# Substitutions in an antibody Fv against a Deinococcus PadR family regulator

The target is a PadR family transcriptional regulator from an unclassified Deinococcus, possibly just one domain of it.

Target sequence: MRPTNNILKVLAILSRTPDANHYPLQLSKEAKVNIGTVYALLDRLEQGKYVSSALEDIDPKQAGRPQRRYYHISKEGRAYLNEHVGELRQMFSEVAYA

Starting Fv, with heavy (HC) and light (LC) chains each numbered sequentially: VH: EVKLQESGPGLVAPSQSLSITCTVSGFSLTSYAVNWVRQPPGKGLEWLGMIGSSGGTAYNSALKSRLSISKDNSKSQVFLKMNSLQTDDTARYYCARIFSFFGEDSRDYWGQGTSVTVSS VL: DIELTQSPASLAVSLGQRATISCRASKSIIFSGLDLLFWYQQKPGQPPKLLIYLIDFHASGVPDRFWGSGSGTDFTLNIHPVEEEDAATYYCQHFYDGRFTFGAGTKLEIK

None of these binders has been made or tested, and all structures and binding effects are predictions.

## HC Ile98→Asn + HC Phe102→Leu + LC Gly98→Asn

In CDR-H3, Ile98 has no stable contact and Phe102 lies against target Ala12 and Val85. Gly98 in CDR-L3 grazes target Met91. Do these substitutions enhance affinity, reduce it or leave it alone?

Prediction: They enhance it, and this variant becomes the running best.

HC Asn98 hydrogen-bonds to the backbone of target Phe92, while the other two positions keep their contacts. The new bond may explain the gain, but no substitution is tested alone.

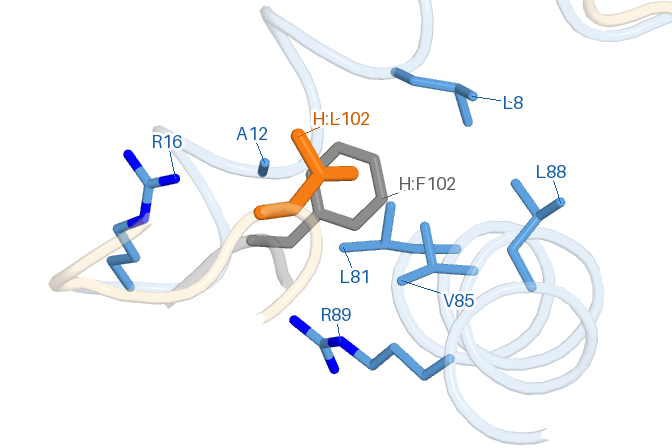
HC Phe102→Leu near target Ala12, Val85 and Arg89, with the old side chain gray, the new one orange and target residues blue. Here and below, any dashes link polar atoms that lie close in one sampled model; a bond that most other predictions lack is treated as absent in the text.

## LC Asp56→Ser

Asp56 in CDR-L2 hydrogen-bonds to target Asn5 and holds target Lys9 through a salt bridge and a backbone hydrogen bond. Would serine bind any differently?

Prediction: Yes, far more weakly.

The model finds no reliable bound arrangement. Serine is shorter and uncharged, so losing the salt bridge is a likely cause.

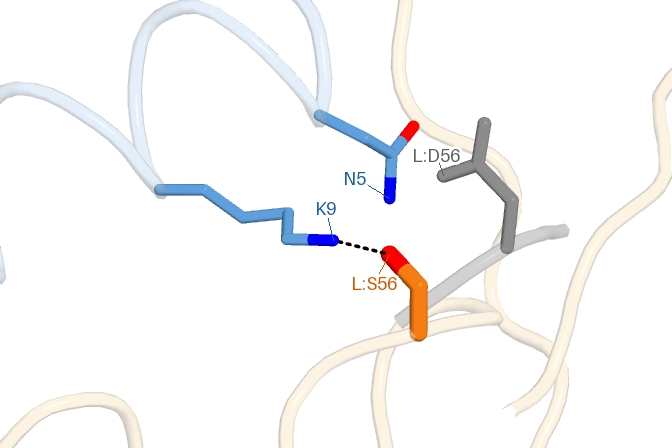
LC Asp56→Ser with target Asn5 and Lys9.

## HC Gly52→Asn + LC Asp56→Leu

Gly52 in CDR-H2 skims target Ser93, Glu94 and Val95, while LC Asp56 engages target Asn5 and Lys9. Keep or toss?

Prediction: Toss; binding worsens sharply.

Again the complex cannot be placed with confidence. Leucine, like serine, lacks the carboxylate, which could suffice to explain the drop, though HC Asn52 may contribute.

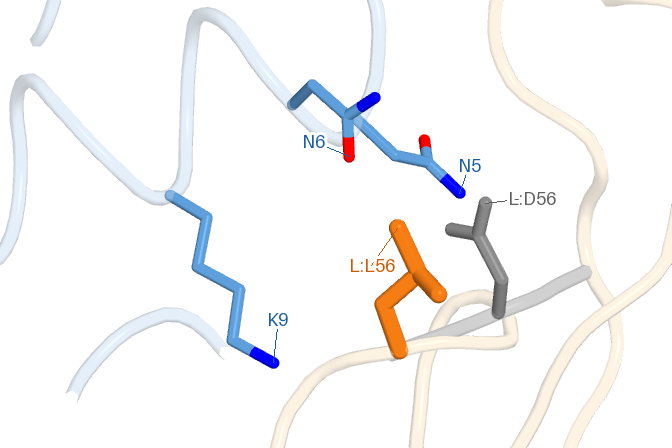
LC Asp56→Leu with target Asn5, Asn6 and Lys9.

## HC Asn98→Met + LC Leu54→Asp

HC Asn98 bonds to the backbone of target Phe92, and Leu54 in CDR-L2 makes a backbone hydrogen bond with target Asn5. How does this pair affect affinity?

Prediction: It reduces affinity greatly.

No dependable structure emerges. Methionine cannot replace the amide's hydrogen bond, and aspartate brings charge close to the greasy target Leu88. Either could be responsible.

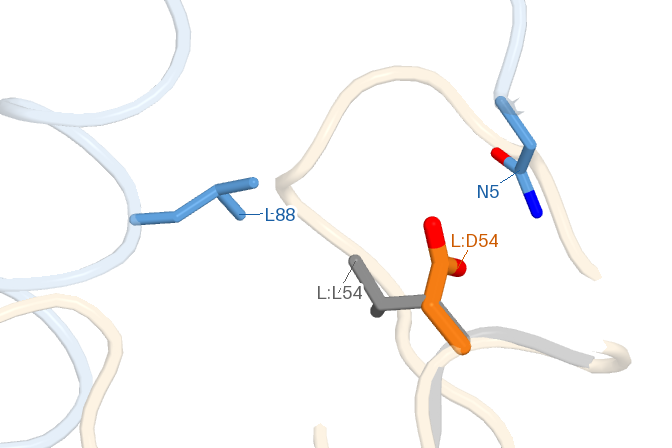
LC Leu54→Asp with target Asn5 and Leu88, the variant overlaid on the earlier design's pose.

## LC Ile55→Leu

Ile55 in CDR-L2 only brushes target Asn5. Would its isomer change binding?

Prediction: Yes, binding is stronger, giving a new running best.

Leu55 is just as peripheral, but LC Leu34 now meets target Asn5 and LC Leu54 meets target Phe92, while HC Leu102 leaves target Val85. The benefit seems indirect, perhaps from the loop settling differently.

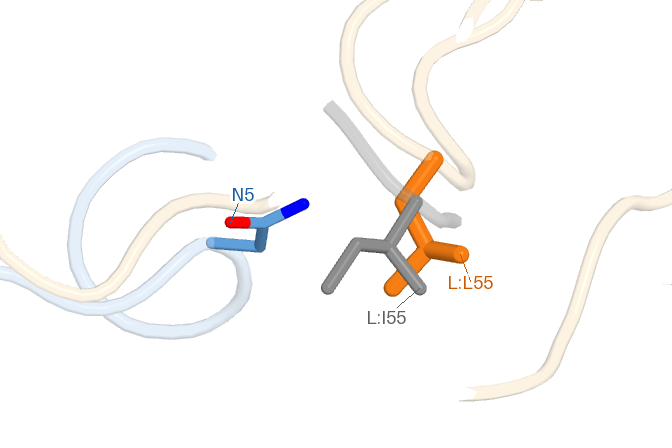
LC Ile55→Leu beside target Asn5.

## HC Phe99→Ile

Phe99 in CDR-H3 rests against target Phe92. Is isoleucine one to keep?

Prediction: No; binding worsens.

Ile99 makes no lasting contact. HC Phe101 and LC Leu36 pick up target Phe92, but contacts with target Ala12, Val85 and Leu88 are lost. The aromatic ring probably supplies reach that a shorter, branched side chain lacks.

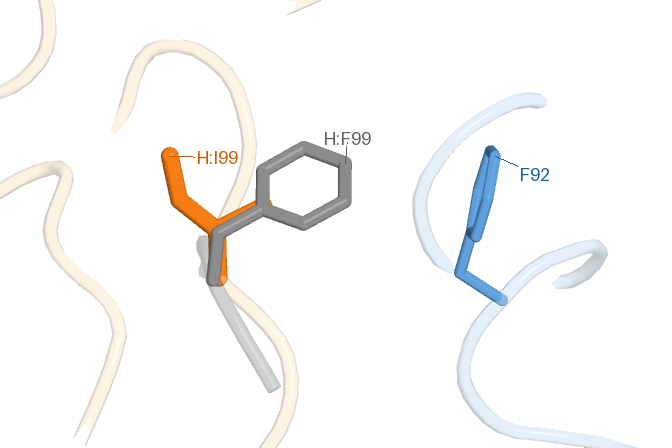
HC Phe99→Ile beside target Phe92.

## HC Ser53→Tyr + HC Asn98→Val

Ser53 in CDR-H2 bonds to the backbone of target Ser93 through both its hydroxyl and its own backbone. HC Asn98 bonds to the backbone of target Phe92. Does affinity rise, fall or hold?

Prediction: It falls.

Tyr53 keeps the backbone pairing, touches target Ser93 and Glu94, and bonds to target Gln90. However, both side-chain bonds to the target backbone disappear, as does HC Leu102's backbone bond to target Arg89. These losses plausibly outweigh the additions.

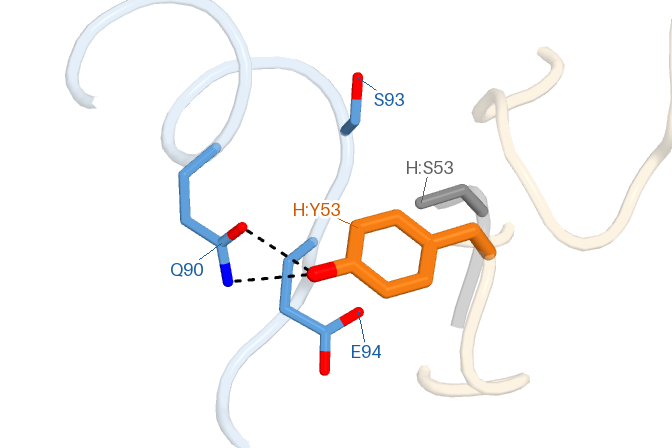
HC Ser53→Tyr with target Gln90, Ser93 and Glu94.

## HC Ala33→Glu + HC Ser54→Arg

Ala33 in CDR-H1 sits against target Ser93, and Ser54 in CDR-H2 lightly touches target Glu94. Would two charged replacements alter binding?

Prediction: Yes, it becomes much weaker.

The binding mode is left uncertain. Arginine might seem to suit target Glu94, but glutamate may be too large and charged for the alanine's space. Their effects cannot be separated.

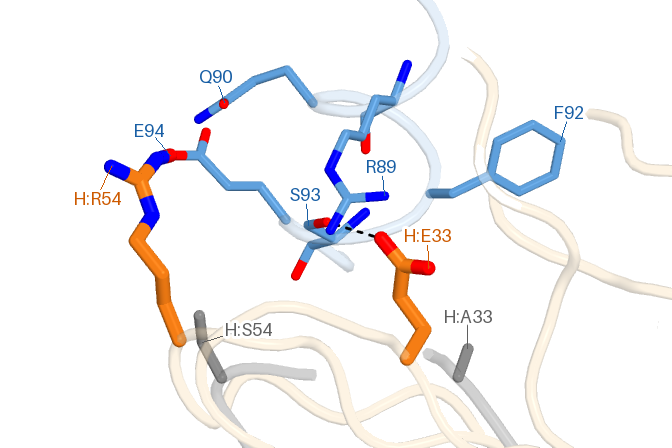
HC Ala33→Glu + HC Ser54→Arg near target Arg89, Gln90, Phe92, Ser93 and Glu94.

## HC Phe101→Val

Phe101 in CDR-H3 contacts target Val85, Leu88 and Arg89, with a backbone hydrogen bond to the last. Keep or toss the smaller residue?

Prediction: Keep; binding improves, and this is now the running best.

Val101 retains the backbone bond and target Leu88, exchanging its other packing for target Phe92. A compact hydrophobic side chain may fit more easily against this helix.

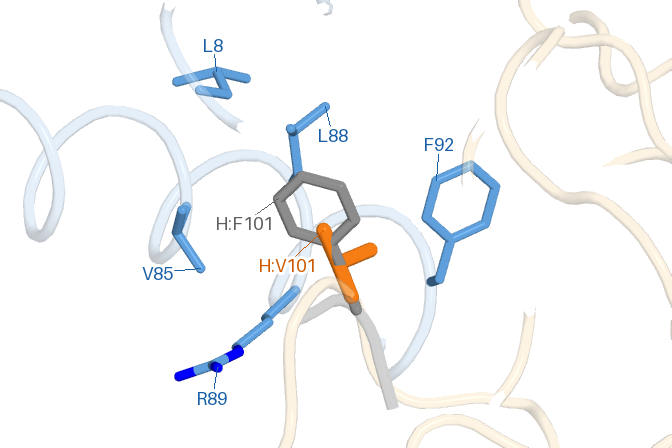
HC Phe101→Val among target Leu8, Val85, Leu88, Arg89 and Phe92.

## LC Ser32→Lys + LC Leu34→Ile

In CDR-L1, Ser32 grazes target Arg2, Pro3 and Glu87, while Leu34 contacts target Thr4, Asn5, Leu8 and Leu88. Is this pair affinity-enhancing, affinity-reducing or neutral?

Prediction: Affinity-enhancing, so both substitutions join the running best.

LC Lys32 forms a salt bridge with target Glu87. Ile34 keeps only target Thr4, and HC Val101 loses target Phe92. With packing reduced, the charge pair is an appealing explanation, though it is not isolated.

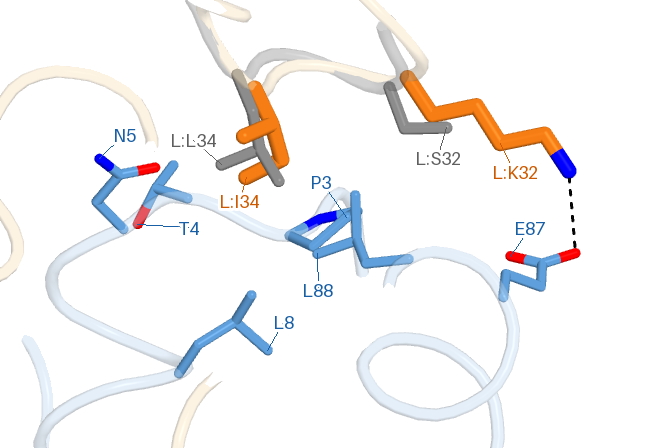
LC Ser32→Lys + LC Leu34→Ile near target Thr4, Asn5, Leu8, Glu87 and Leu88.

## HC Thr57→Ala + LC Gly33→His

Thr57 in CDR-H2 makes glancing contact with target Val95, as Gly33 in CDR-L1 does with target Arg2 and Pro3. Would this variant bind differently from the running best?

Prediction: No, essentially no differently, and the running best stays.

Ala57 remains marginal, while His33 leans on target Arg2. Both face target loops, where contacts may be worth little.

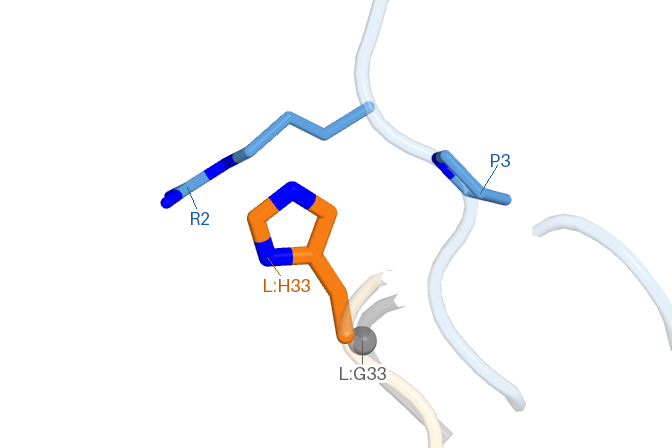
LC Gly33→His with target Arg2 and Pro3.

## HC Ala58→Arg + HC Leu102→Trp + LC Phe95→Ile

Ala58 in CDR-H2 brushes target Val95. HC Leu102 contacts target Leu8 and Ala12 and makes a backbone bond to target Arg89. Phe95 in CDR-L3 covers target Met91 and Phe92. Keep or toss?

Prediction: Toss; binding is far worse.

Arg58 lies against target Val95. Trp102 trades target Ala12 for Val85 and Leu88, Ile95 loses target Met91, and LC Phe100 loses target Phe92. Crowding by tryptophan or thinner aromatic packing could be to blame.

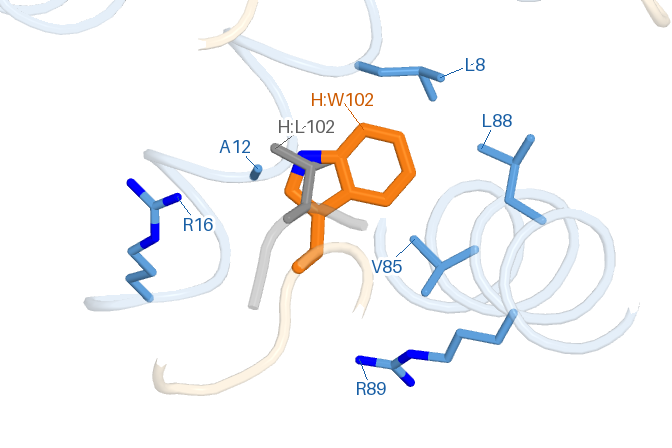
HC Leu102→Trp among target Leu8, Ala12, Val85, Leu88 and Arg89.

## LC Ile34→Thr + LC Leu54→Tyr

LC Ile34 touches target Thr4. LC Leu54 contacts target Leu88 and Phe92 alongside its backbone bond to target Asn5. Which way does affinity go?

Prediction: Steeply down.

Thr34 bonds to target His84, and Tyr54 keeps the leucine's partners. Yet HC Val101 and Leu102 both lose their backbone bonds to target Arg89. The substitutions may displace CDR-H3, a cost that new contacts elsewhere apparently cannot repay.

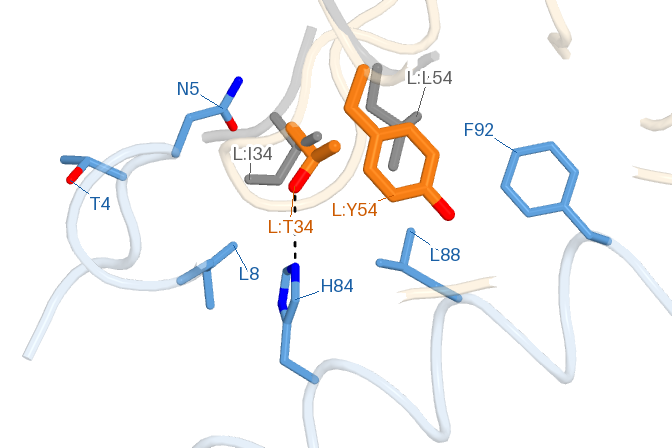
LC Ile34→Thr + LC Leu54→Tyr near target Thr4, Asn5, His84, Leu88 and Phe92.

## LC Gly33→His

LC Gly33 sits just within reach of target Arg2 and Pro3. Would histidine alone make a difference?

Prediction: No, binding is about the same, so glycine stays.

His33 touches and hydrogen-bonds to target Arg2, while LC Ile34 loses target Thr4. A bond to an exposed, probably mobile terminus may gain little over bonding to water.

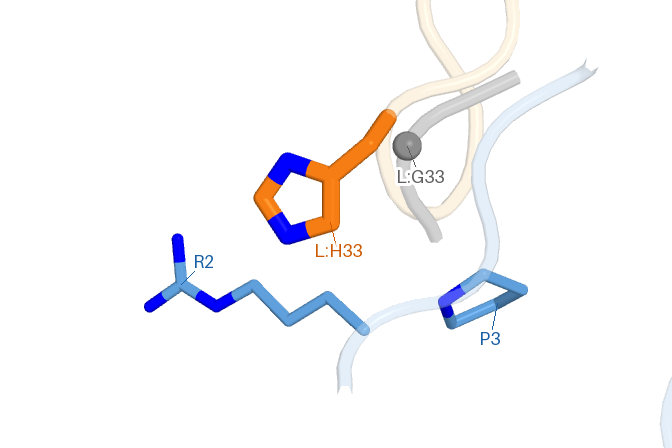
LC Gly33→His beside target Arg2 and Pro3.

## HC Met50→Ile + HC Ser53→His + LC His58→Trp

Met50 in CDR-H2 contacts target Val95, HC Ser53 bonds twice to target Ser93, and His58 in CDR-L2 skims target Lys32. Is this trio worth keeping?

Prediction: No; binding worsens.

Ile50 retains target Val95, and Trp58 rests on target Lys32. His53, like tyrosine earlier, adds packing but loses the side-chain bond to target Ser93. That shared loss is suggestive, although other substitutions accompany it both times.

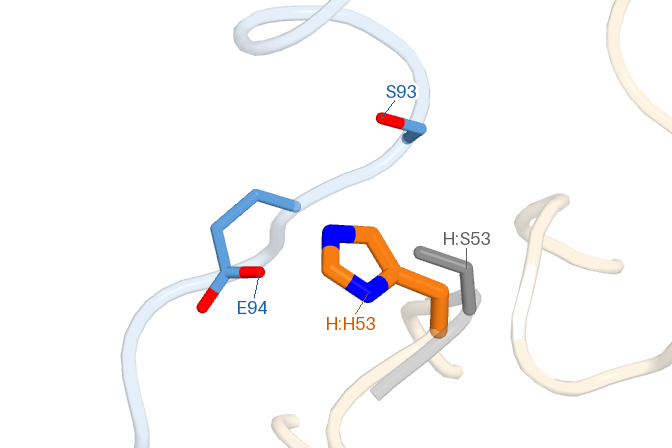
HC Ser53→His with target Ser93 and Glu94.

## HC Ser31→Asp

Ser31 in CDR-H1 has only slight contact with target Ser93. Does aspartate enhance affinity, reduce it or neither?

Prediction: Neither, and it is not carried forward.

Asp31 stays at the fringe and finds no charged partner, probably remaining in solvent. Added CDR-L1 contacts with target Asn5 and Glu87 bring no evident benefit.

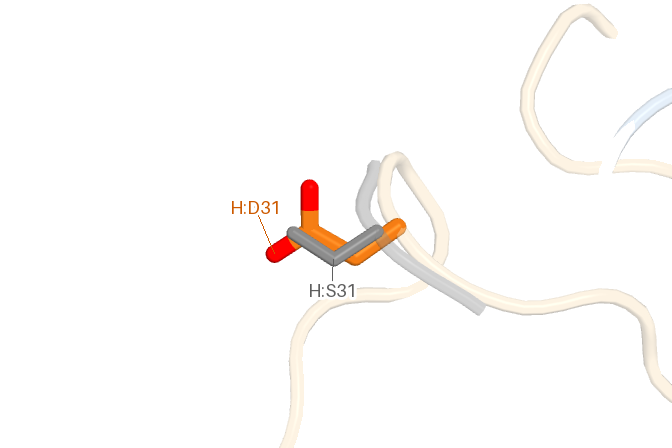
HC Ser31→Asp, with no target residue near enough to draw.

## LC Gly33→His + LC Leu36→Val

In CDR-L1, Gly33 grazes target Arg2 and Pro3, and Leu36 grazes target Met91 and Phe92. Would this pair shift binding?

Prediction: No, not appreciably; the running best is unchanged.

His33 again bonds to target Arg2, Val36 settles against target Phe92, and LC Ile34 moves from target Thr4 to Leu88. These look like roughly even trades.

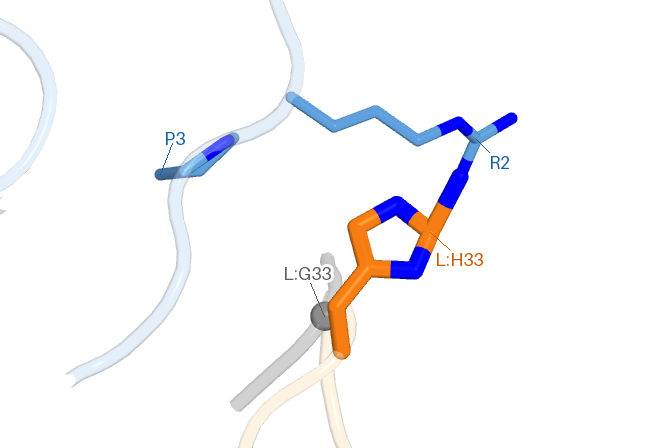
LC Gly33→His next to target Arg2 and Pro3.

## HC Ser53→Thr

HC Ser53 holds the backbone of target Ser93 with two hydrogen bonds. Keep or toss threonine?

Prediction: Either. Binding is essentially unaffected, and serine stays.

Thr53 preserves both bonds and adds packing against target Ser93. Together with the tyrosine and histidine variants, this suggests that a hydroxyl close to the backbone is the useful feature.

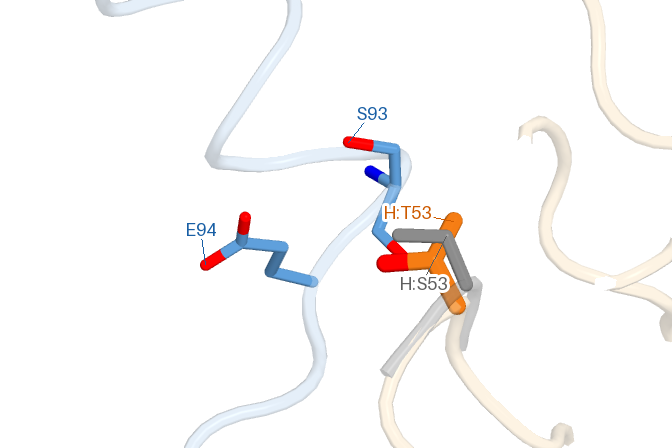
HC Ser53→Thr with target Ser93 and Glu94.

## What this target wants from a binder

The overall best design carries HC Ile98→Asn + HC Phe101→Val + HC Phe102→Leu + LC Ser32→Lys + LC Leu34→Ile + LC Ile55→Leu + LC Gly98→Asn. It has a confidently modelled interface and is predicted to bind far better than the start.

Final sequence: VH: EVKLQESGPGLVAPSQSLSITCTVSGFSLTSYAVNWVRQPPGKGLEWLGMIGSSGGTAYNSALKSRLSISKDNSKSQVFLKMNSLQTDDTARYYCARNFSVLGEDSRDYWGQGTSVTVSS VL: DIELTQSPASLAVSLGQRATISCRASKSIIFKGIDLLFWYQQKPGQPPKLLIYLLDFHASGVPDRFWGSGSGTDFTLNIHPVEEEDAATYYCQHFYDNRFTFGAGTKLEIK

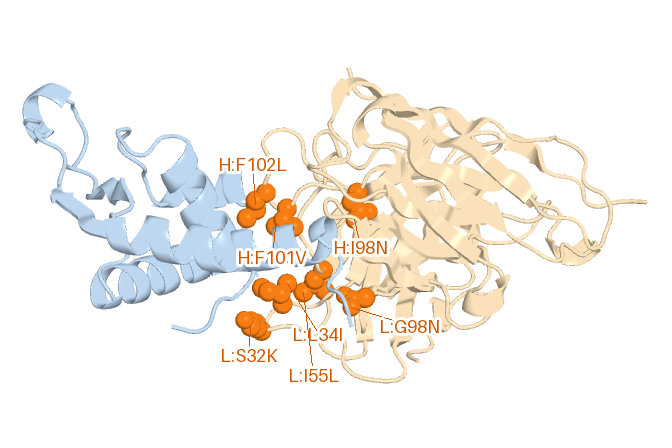
The final complex, with the target pale blue, the binder pale orange and side chains that differ from the start as orange spheres.

The predictions favor hydrophobic cover for the target's helical residues Leu8, Ala12, Leu88, Met91 and Phe92. HC Phe99 and LC Phe38, Phe95 and Phe100 gather around target Phe92, with aliphatic side chains at HC 101, HC 102 and LC 54 completing the patch. Single substitutions support phenylalanine over isoleucine at HC 99, valine over phenylalanine at HC 101, and leucine over isoleucine at LC 55.

Around that patch, they favor well-placed polar groups, most clearly LC Asp56 against target Asn5 and Lys9. With less direct support, they favor LC Lys32 opposite target Glu87, HC Asn98 at the backbone of target Phe92, and serine or threonine at HC 53 for target Ser93.

The predictions argue against removing the charge at LC 56, shrinking HC Phe99, or disturbing CDR-H3's backbone bonds to target Arg89. Bulk at HC 53, HC 102 or LC 54 and acid at HC 33 or LC 54 also look risky, though each was tried only in combination. Histidine at LC 33 and aspartate at HC 31 are tolerated, with no expected gain.